Fitting a nanobody to an acidic helix and its neighbouring loop

How does a binder grip a surface where charged groups, which favor water, lie beside hydrophobic ones, which favor burial? This site poses that problem with an acidic helix, strand residues and a loop of mixed character. The target is a ribosomal protein eL8/eL30/eS12/Gadd45 domain-containing protein from Diptera, and the binder is a nanobody.

Target sequence: MVVEESANMHHYHHNDSLELAECAMPIGRTVKTALLRAQSESRVIVGLSAAINTLSKSPEGSLFCLMAVPKAGDSATHMHEVLLEAFCYENDIYVIKVDDATKLSRILGQESIESCCLVQKTWSGEQSEEQLNKAENQLVDYCEAHWDAPQHPIVQLPAV

Starting nanobody: ELQLVESGGGLVQAGGSLTVSCAASGRSISPLNLGWSRQAPGKERELVAVITSRGSTDYADTVKGRFTISRDNAKNTLYLQMNSLKPEDTAMYYCAAWYERLPEAVYWGQGTQVTVSG

Here is the predicted structure of the unmutated complex.
């Protein structure tokens, strides 16, 4: 499934974590690092349709769902992303909103524009205590800090 | 980037008391569930005490009434007060932390040895 690049989603009109963002490390590079590592480990599901299909089968295997702001006028993609976000919230899947589907697609090495991807948990036994790499730990901390915020910030991905 | 460092272990006589501590760095422990696990030689690791982010506690039957877990979020520190110690409490004691919504991703310290003689 191909999702068009979209304008900045303004459902985050006020960011209650503004002071946190000003004091925090640039998170966009952390997102890129985590995605490249997960991709090298074949843990990335690219595309909105593929993400929905994967989540319908086994939501407990997913760690992050990345969503780029939908292109202006793409109401169908917008509606699907709203529903997907609600699903992720109900299933304890961390949602990371990113600024640009083109940047996301470039990081993932995709020729088509993809606005959504899913990062799966590592393959490990029940007793594994080391399931997150450093970048993923930082992203979990980031998502936990914003879990209950009325507005979630949009992460600025690096241009390259 | 959460790092957990235990301290306060040592040798103590049976019937004695000891407090072990776990200093956290790299991020706040406030949103985390915390716990103490122990591992004696040749035995599996056993969770002995838990304190949730909201302050609720639970204990293994083998230590209930003798051990008290507490947390000081301002000092970013977890404690285990151990009273009425027995030789079978001899173990390496590990600090643990995890987010409620991701319990399979546990952060561990490197442990502190507690040895109960007599």
């Amino acid at each position: 499934m191909v999702v068009e690049e979209s304008a900045n989603m303004h459902h985050y009109h006020h960011n209650d974590s503004l002071e946190l963002a000003e004091c925090a490390m640039p998170i966009g590079r952390t997102v890129k690092t985590a995605l490249l590592r997960a991709q090298s480990e074949s843990r990335v599901i690219v595309g909105l349709s593929a993400a929905i299909n994967t989540l319908s089968k086994s939501p407990e295997g997913s760690l992050f769902c990345l969503m780029a702001v939908p292109k202006a006028g793409d109401s169908a993609t917008h509606m699907h992303e709203v529903l997907l976000e609600a699903f992720c919230y109900e299933n304890d899947i961390y949602v990371i909103k990113v600024d640009d589907a083109t940047k996301l697609s470039r990081i993932l090495g995709q020729e088509s524009i993809e606005s959504c991807c899913l990062v799966q948990k590592t393959w490990s036994g029940e007793q594994s205590e080391e399931q997150l790499n450093k970048a993923e730990n930082q992203l979990v901390d980031y998502c936990e800090a914003h879990w209950d915020a009325p507005q979630h910030p949009i992460v600025q991905l690096p241009a390259v | 980037e959460l790092q957990l460092v235990e301290s306060g272990g040592g040798l103590v006589q049976a019937g004695g008391s000891l407090t072990v501590s776990c200093a956290a760095s790299g991020r706040s422990i406030s949103p985390l569930n915390l716990g103490w696990s122990r591992q004696a030689p040749g035995k599996e690791r056993e969770l002995v005490a838990v304190i949730t982010s909201r302050g609720s506690t639970d204990y293994a039957d083998t230590v209930k009434g003798r051990f008290t877990i507490s947390r000081d979020n301002a000092k970013n520190t977890l404690y285990l007060q151990m009273n009425s110690l027995k030789p079978e409490d001899t173990a390496m004691y590990y600090c643990a932390a995890w987010y409620e919504r991701l319990p399979e991703a546990v952060y561990w310290g490197q442990g502190t040895q507690v040895t109960v003689s007599g």

Numbering runs sequentially along each chain and follows no antibody scheme. Every structure here, and every gain, loss or tie in binding, is computed rather than measured. Each round mutates the working design, the best nanobody so far, and is compared with it.

How does A105->L, in CDR3, alter the interaction with the target?

Prediction: The interaction is enhanced. Alanine touches only target L132, whereas leucine also reaches W123 and Q131, probably burying more hydrophobic surface. The pose shifts, and binder R27 gains a hydrogen bond to target N137, and binder R54 a salt bridge to target D148. L105 is kept.

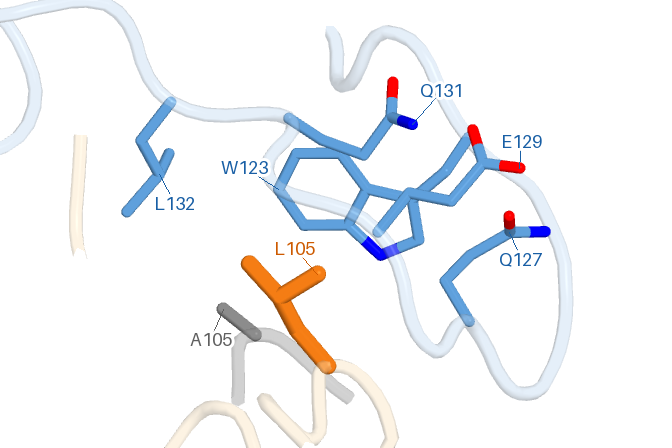
A105->L is shown with the old side chain gray, the new one orange, and target residues including W123, Q131 and L132 blue. Each close-up shows one of several predicted models, with close polar atoms joined by dashes; some don't hold up in repeat predictions, and the text doesn't count them.

Do R27->Q and S28->T, in CDR1, make a better or a worse binder?

Prediction: A worse binder. Glutamine keeps the hydrogen bond to target N137 but loses arginine's packing against it, while position 28 has no stable contact either way. The lost packing or positive charge may matter, though the two mutations cannot be separated. Both are dropped.

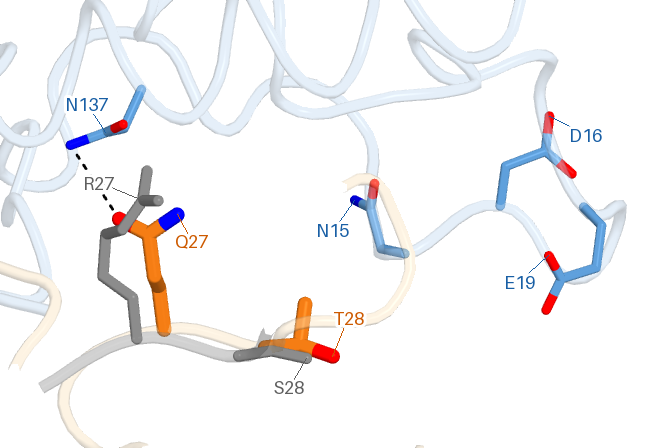
R27->Q and S28->T, with target N15, D16, E19 and N137.

How would you describe the impact of S30->I and P31->Y, also in CDR1?

Prediction: Positive, most likely. Proline only grazes target D141, but tyrosine lies along the helix against D141, E144 and A145. Position 30 stays out of steady contact. The broad ring plausibly outweighs losses elsewhere, including hydrogen bonds from binder Y99 and R101, although this round alone cannot assign credit. Both mutations are kept.

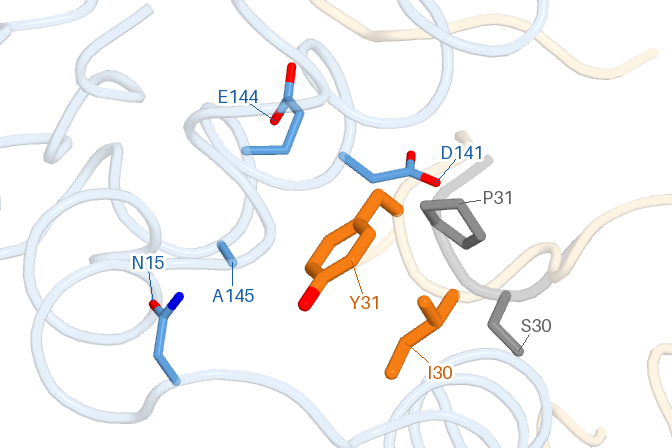
S30->I and P31->Y, with target N15, D141, E144 and A145.

Is the CDR3 variant Y99->K worse at binding than the working design?

Prediction: Yes, far worse. Tyrosine rests on target V140 and E144 and hydrogen-bonds to D141. Lysine retains V140, forms a salt bridge with D141 and bonds to N137, but the pose moves and binder Y31 loses much of its hold on the helix. A complementary charge apparently cannot replace the ring, so Y99 stays.

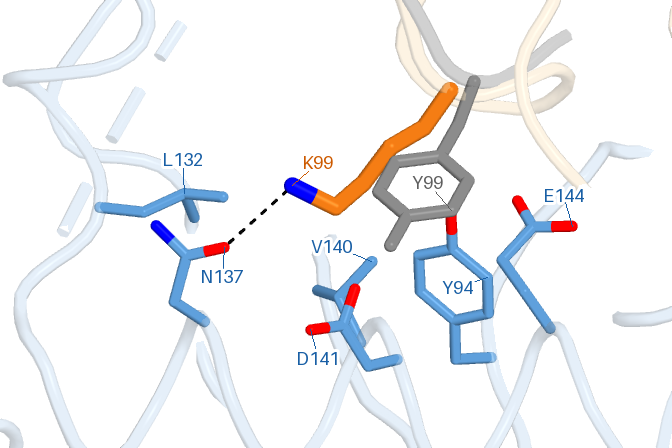
Y99->K, with the old binder overlaid on the new pose, beside target N137, V140, D141 and E144.

Is E104->D, in CDR3, better, worse or the same for binding?

Prediction: About the same. The shorter acid preserves the salt bridge to target K121 and the hydrogen bond and packing with W123. It gives up target E126 and S128, while binder L102 gains contact with W123. Either carboxylate seems to serve, and the working design retains E104.

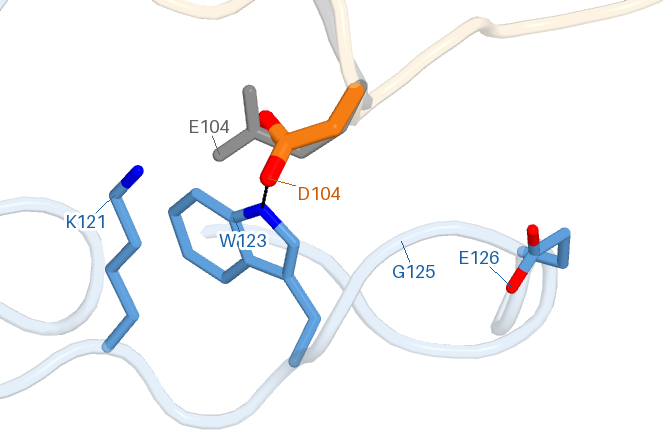
E104->D, with target K121, W123, G125 and E126.

What is the verdict on E104->Y?

Prediction: Detrimental. Tyrosine lies against target G125 and E126 and makes a backbone hydrogen bond with Q127, but the bonds to K121 and W123 disappear. This suggests that the target loop values the acid over added bulk. The mutation is discarded.

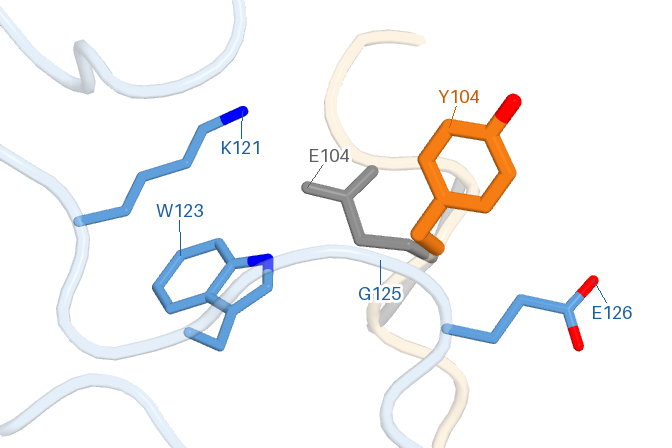
E104->Y, with target K121, W123, G125 and E126.

How does E100->P, in CDR3, alter the interaction?

Prediction: It is enhanced. Glutamate has no lasting partner, whereas proline sits against target E144. In the shifted pose, binder R27 pairs with target E130 and the backbone of binder R101 bonds to target E144, although contacts with target S128 and Q131 are lost. Proline may stiffen the loop while removing a negative charge near an acidic helix. P100 is adopted.

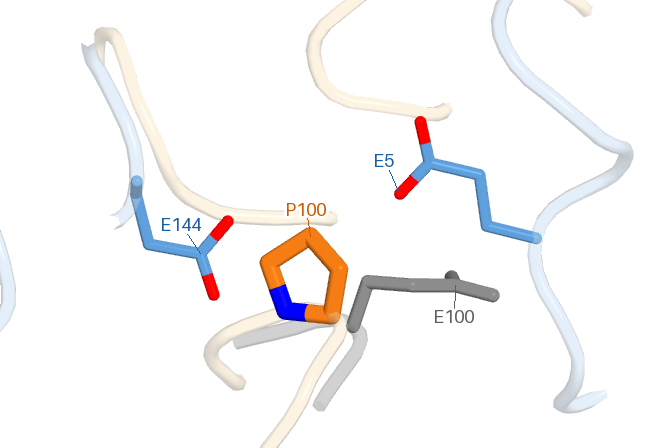
E100->P, with the old binder overlaid on the new pose, beside target E5 and E144.

Do P100->A and L105->N together give a better or a worse binder?

Prediction: A much worse binder. Alanine loses target E144, and the bonds just gained by binder R27 and R101 vanish as the pose changes. Asparagine still touches target W123 and bonds to the E130 backbone, but leaves Q127, Q131 and L132. Either loss of packing could contribute, and neither mutation is kept.

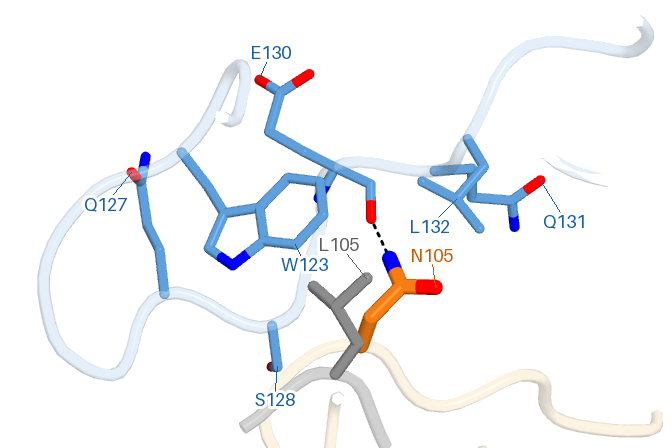
L105->N, with target W123, Q127, E130, Q131 and L132.

What impact do N33->R in CDR1 and E104->N in CDR3 have?

Prediction: Negative, most likely. Position 33 makes no steady contact before or after. N104 stays against target G125, E126 and Q127 but loses the bonds to K121 and W123, and the pose shifts. That fits a need for an acid at 104, though R33 may share the blame. Both are dropped.

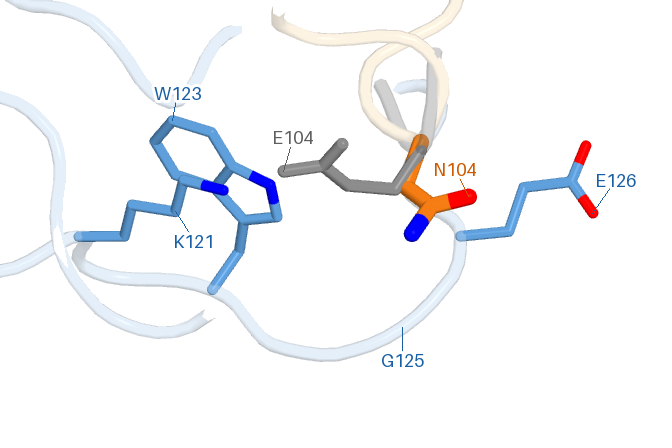
E104->N, with target K121, W123, G125 and E126.

Is a variant with T52->K in CDR2 and L102->V in CDR3 worse than the working design?

Prediction: Yes, it is worse. Leucine nestles among target L63, Y94 and V140. In an altered pose, valine touches Y94 and W123, perhaps being too short to span the hydrophobic patch. Neither residue at 52 engages the target steadily, but an indirect effect remains possible. The pair is discarded.

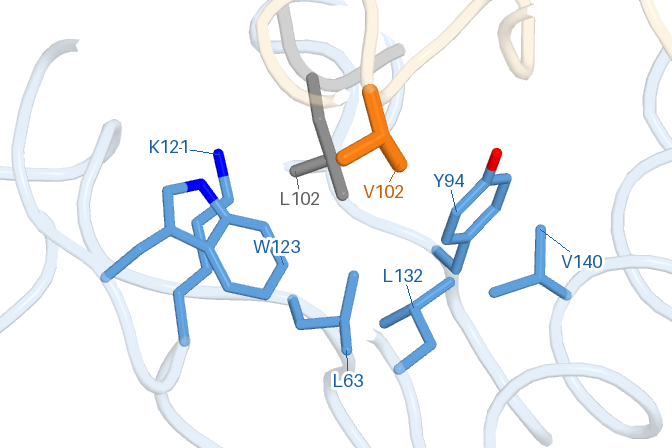
L102->V, with target L63, Y94, W123 and V140.

Is R101->Q, in CDR3, better, worse or the same?

Prediction: Far worse. Arginine stretches across target D92, Y94 and W147 and holds E144 through both a salt bridge and a backbone hydrogen bond. Glutamine keeps only the aromatic contacts, and the pose shifts. Both reach and positive charge probably count between these acids, so R101 stays.

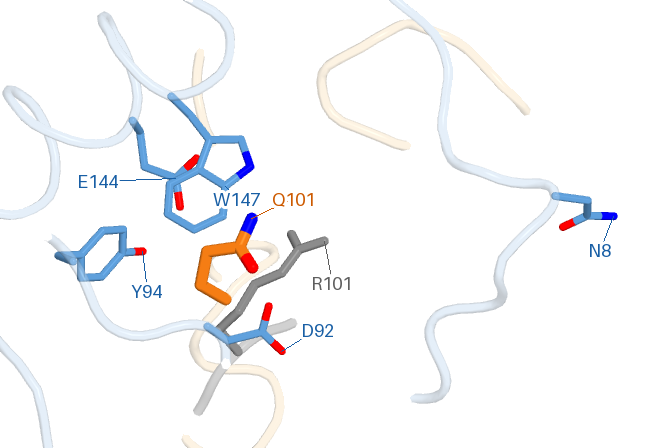
R101->Q, with target D92, Y94, E144 and W147.

And the verdict on R101->I?

Prediction: Strongly detrimental. Isoleucine still meets target D92, Y94 and W147, yet both bonds to E144 are gone and the binder repositions. Packing against the same neighbours appears insufficient without those polar links. The mutation is rejected.

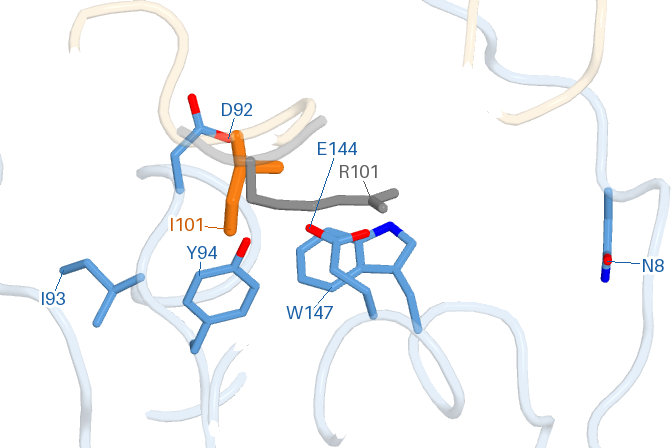
R101->I, with target D92, Y94, E144 and W147.

How does P100->K alter the interaction?

Prediction: It is greatly diminished. Lysine finds no stable partner, so proline's contact with target E144 goes unreplaced. As the pose moves, binder R101 gains a salt bridge to target D92 but loses its backbone bond to E144, and binder R27 parts from target E130. Proline's benefit therefore seems to involve shape, beyond removing an acid. P100 remains.

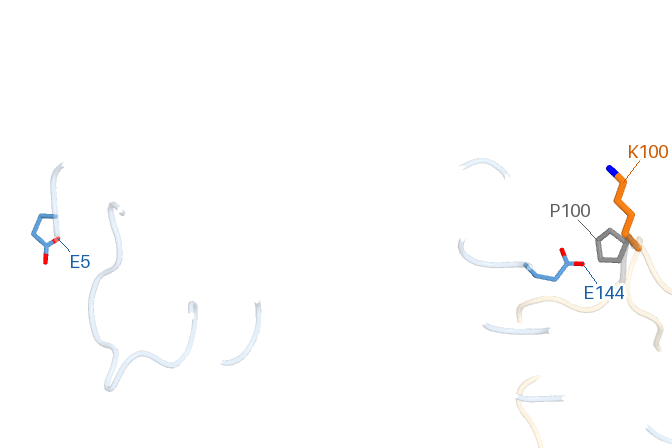
P100->K, with target E5 and E144.

Does L105->S make a better or a worse binder?

Prediction: A worse binder. Leucine fits against target W123, Q127, Q131 and L132, while serine merely brushes Q127, E129 and Q131. Like the original alanine, it is probably too small to cover this patch. L105 remains.

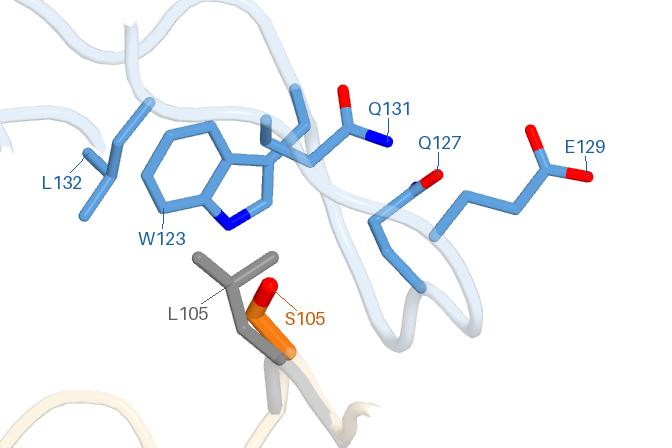
L105->S, with target W123, Q127, E129, Q131 and L132.

How would you describe the impact of Y31->I?

Prediction: Negative, most likely. Isoleucine reaches target D141 but no longer E144 or A145. The pose shifts, and binder R27 trades target E130 for D141. With I30 unchanged, this supports a contribution from the tyrosine itself, probably through its broad face. Y31 stays.

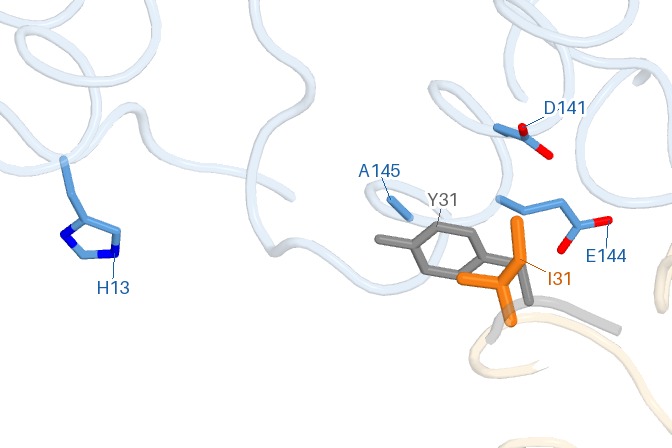
Y31->I, with target D141, E144 and A145.

Is the combination of Y99->R and E104->Y worse than the working design?

Prediction: Yes, much worse. Arginine forms a salt bridge with target D141, bonds to N137 and touches V140 and E144, but loses L132, and binder Y31 slips off D141 in the new pose. Y104 abandons target K121 and W123 and only skims G125. Both changes echo earlier setbacks at these positions, though their shares are unknown. Neither is kept.

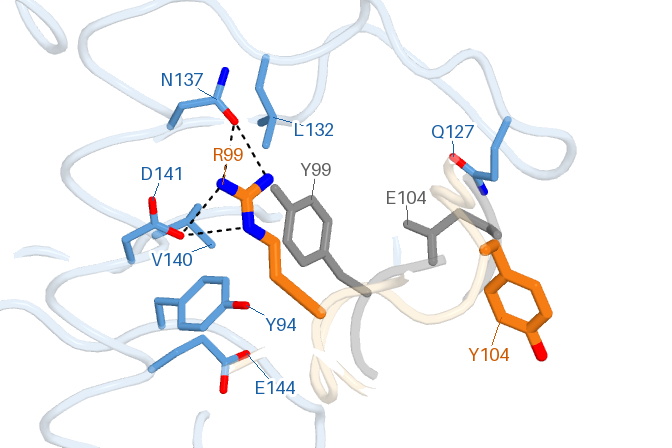
Y99->R and E104->Y, with target Q127, L132, N137, V140, D141 and E144.

Is R54->D, in CDR2, better, worse or the same?

Prediction: About the same. In the working design, arginine has only a glancing contact with target E5, and aspartate has no steady one. Reversing the charge presumably matters little so near the edge of the interface. R54 is retained.

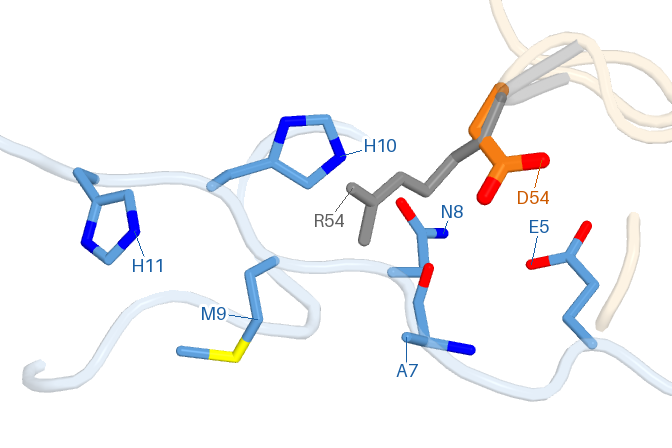
R54->D, with target E5, N8, M9 and H10.

What is the verdict on R54->G?

Prediction: Roughly neutral. Glycine gives up the faint contact with target E5 and makes no lasting replacement, again suggesting that this side chain contributes little. The working design is unchanged.

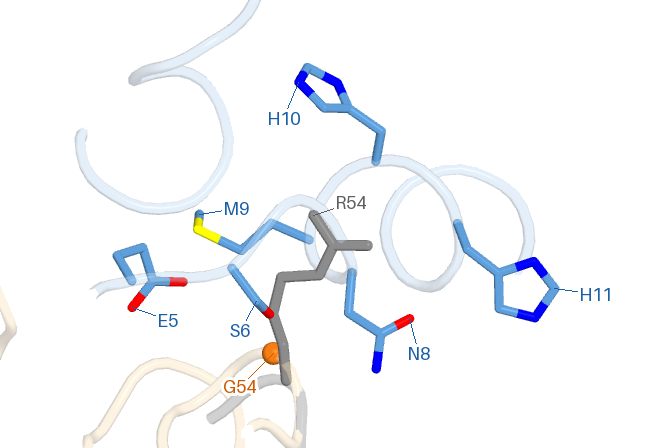
R54->G, with target E5, N8, M9 and H10.

The best design overall carries S30->I, P31->Y, E100->P and A105->L. It is predicted to bind far better than the starting nanobody, and its interface is modelled with confidence.

Final nanobody: ELQLVESGGGLVQAGGSLTVSCAASGRSIIYLNLGWSRQAPGKERELVAVITSRGSTDYADTVKGRFTISRDNAKNTLYLQMNSLKPEDTAMYYCAAWYPRLPELVYWGQGTQVTVSG

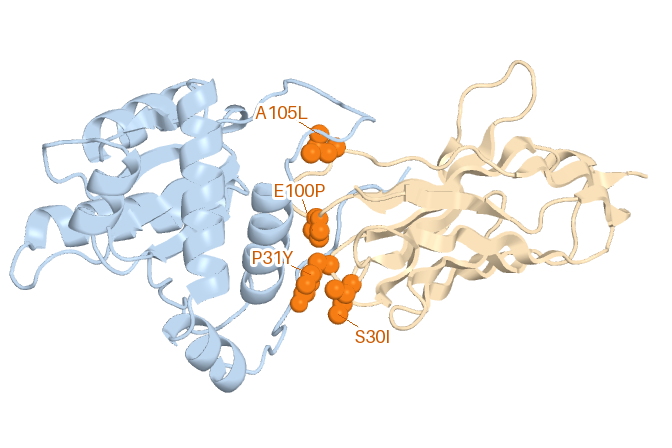
The final complex has the target in pale blue and the binder in pale orange, with side chains that differ from the start as orange spheres.

The predictions favor an interface carried by CDR3 and supported by CDR1. Against the target's acidic helix, they favor tyrosines at binder positions 31 and 99, proline at 100, and arginine at 101 to pair with target E144. They favor leucine at 102 for the patch of target L63, Y94 and V140, and at 105 for target W123 and L132. Binder position 104 does best with an acid, either glutamate or aspartate, facing target K121 and W123. Arginine at 27 also looks worth keeping, although its evidence, like that for 102, comes from a paired mutation. Position 54 tolerates very different residues.

The same predictions argue against shrinking the leucines, removing the charge at 101 or 104, or trading the ring at 99 or 100 for a basic side chain simply because the helix is acidic. On this surface, a new salt bridge is not expected to make up for a lost fit.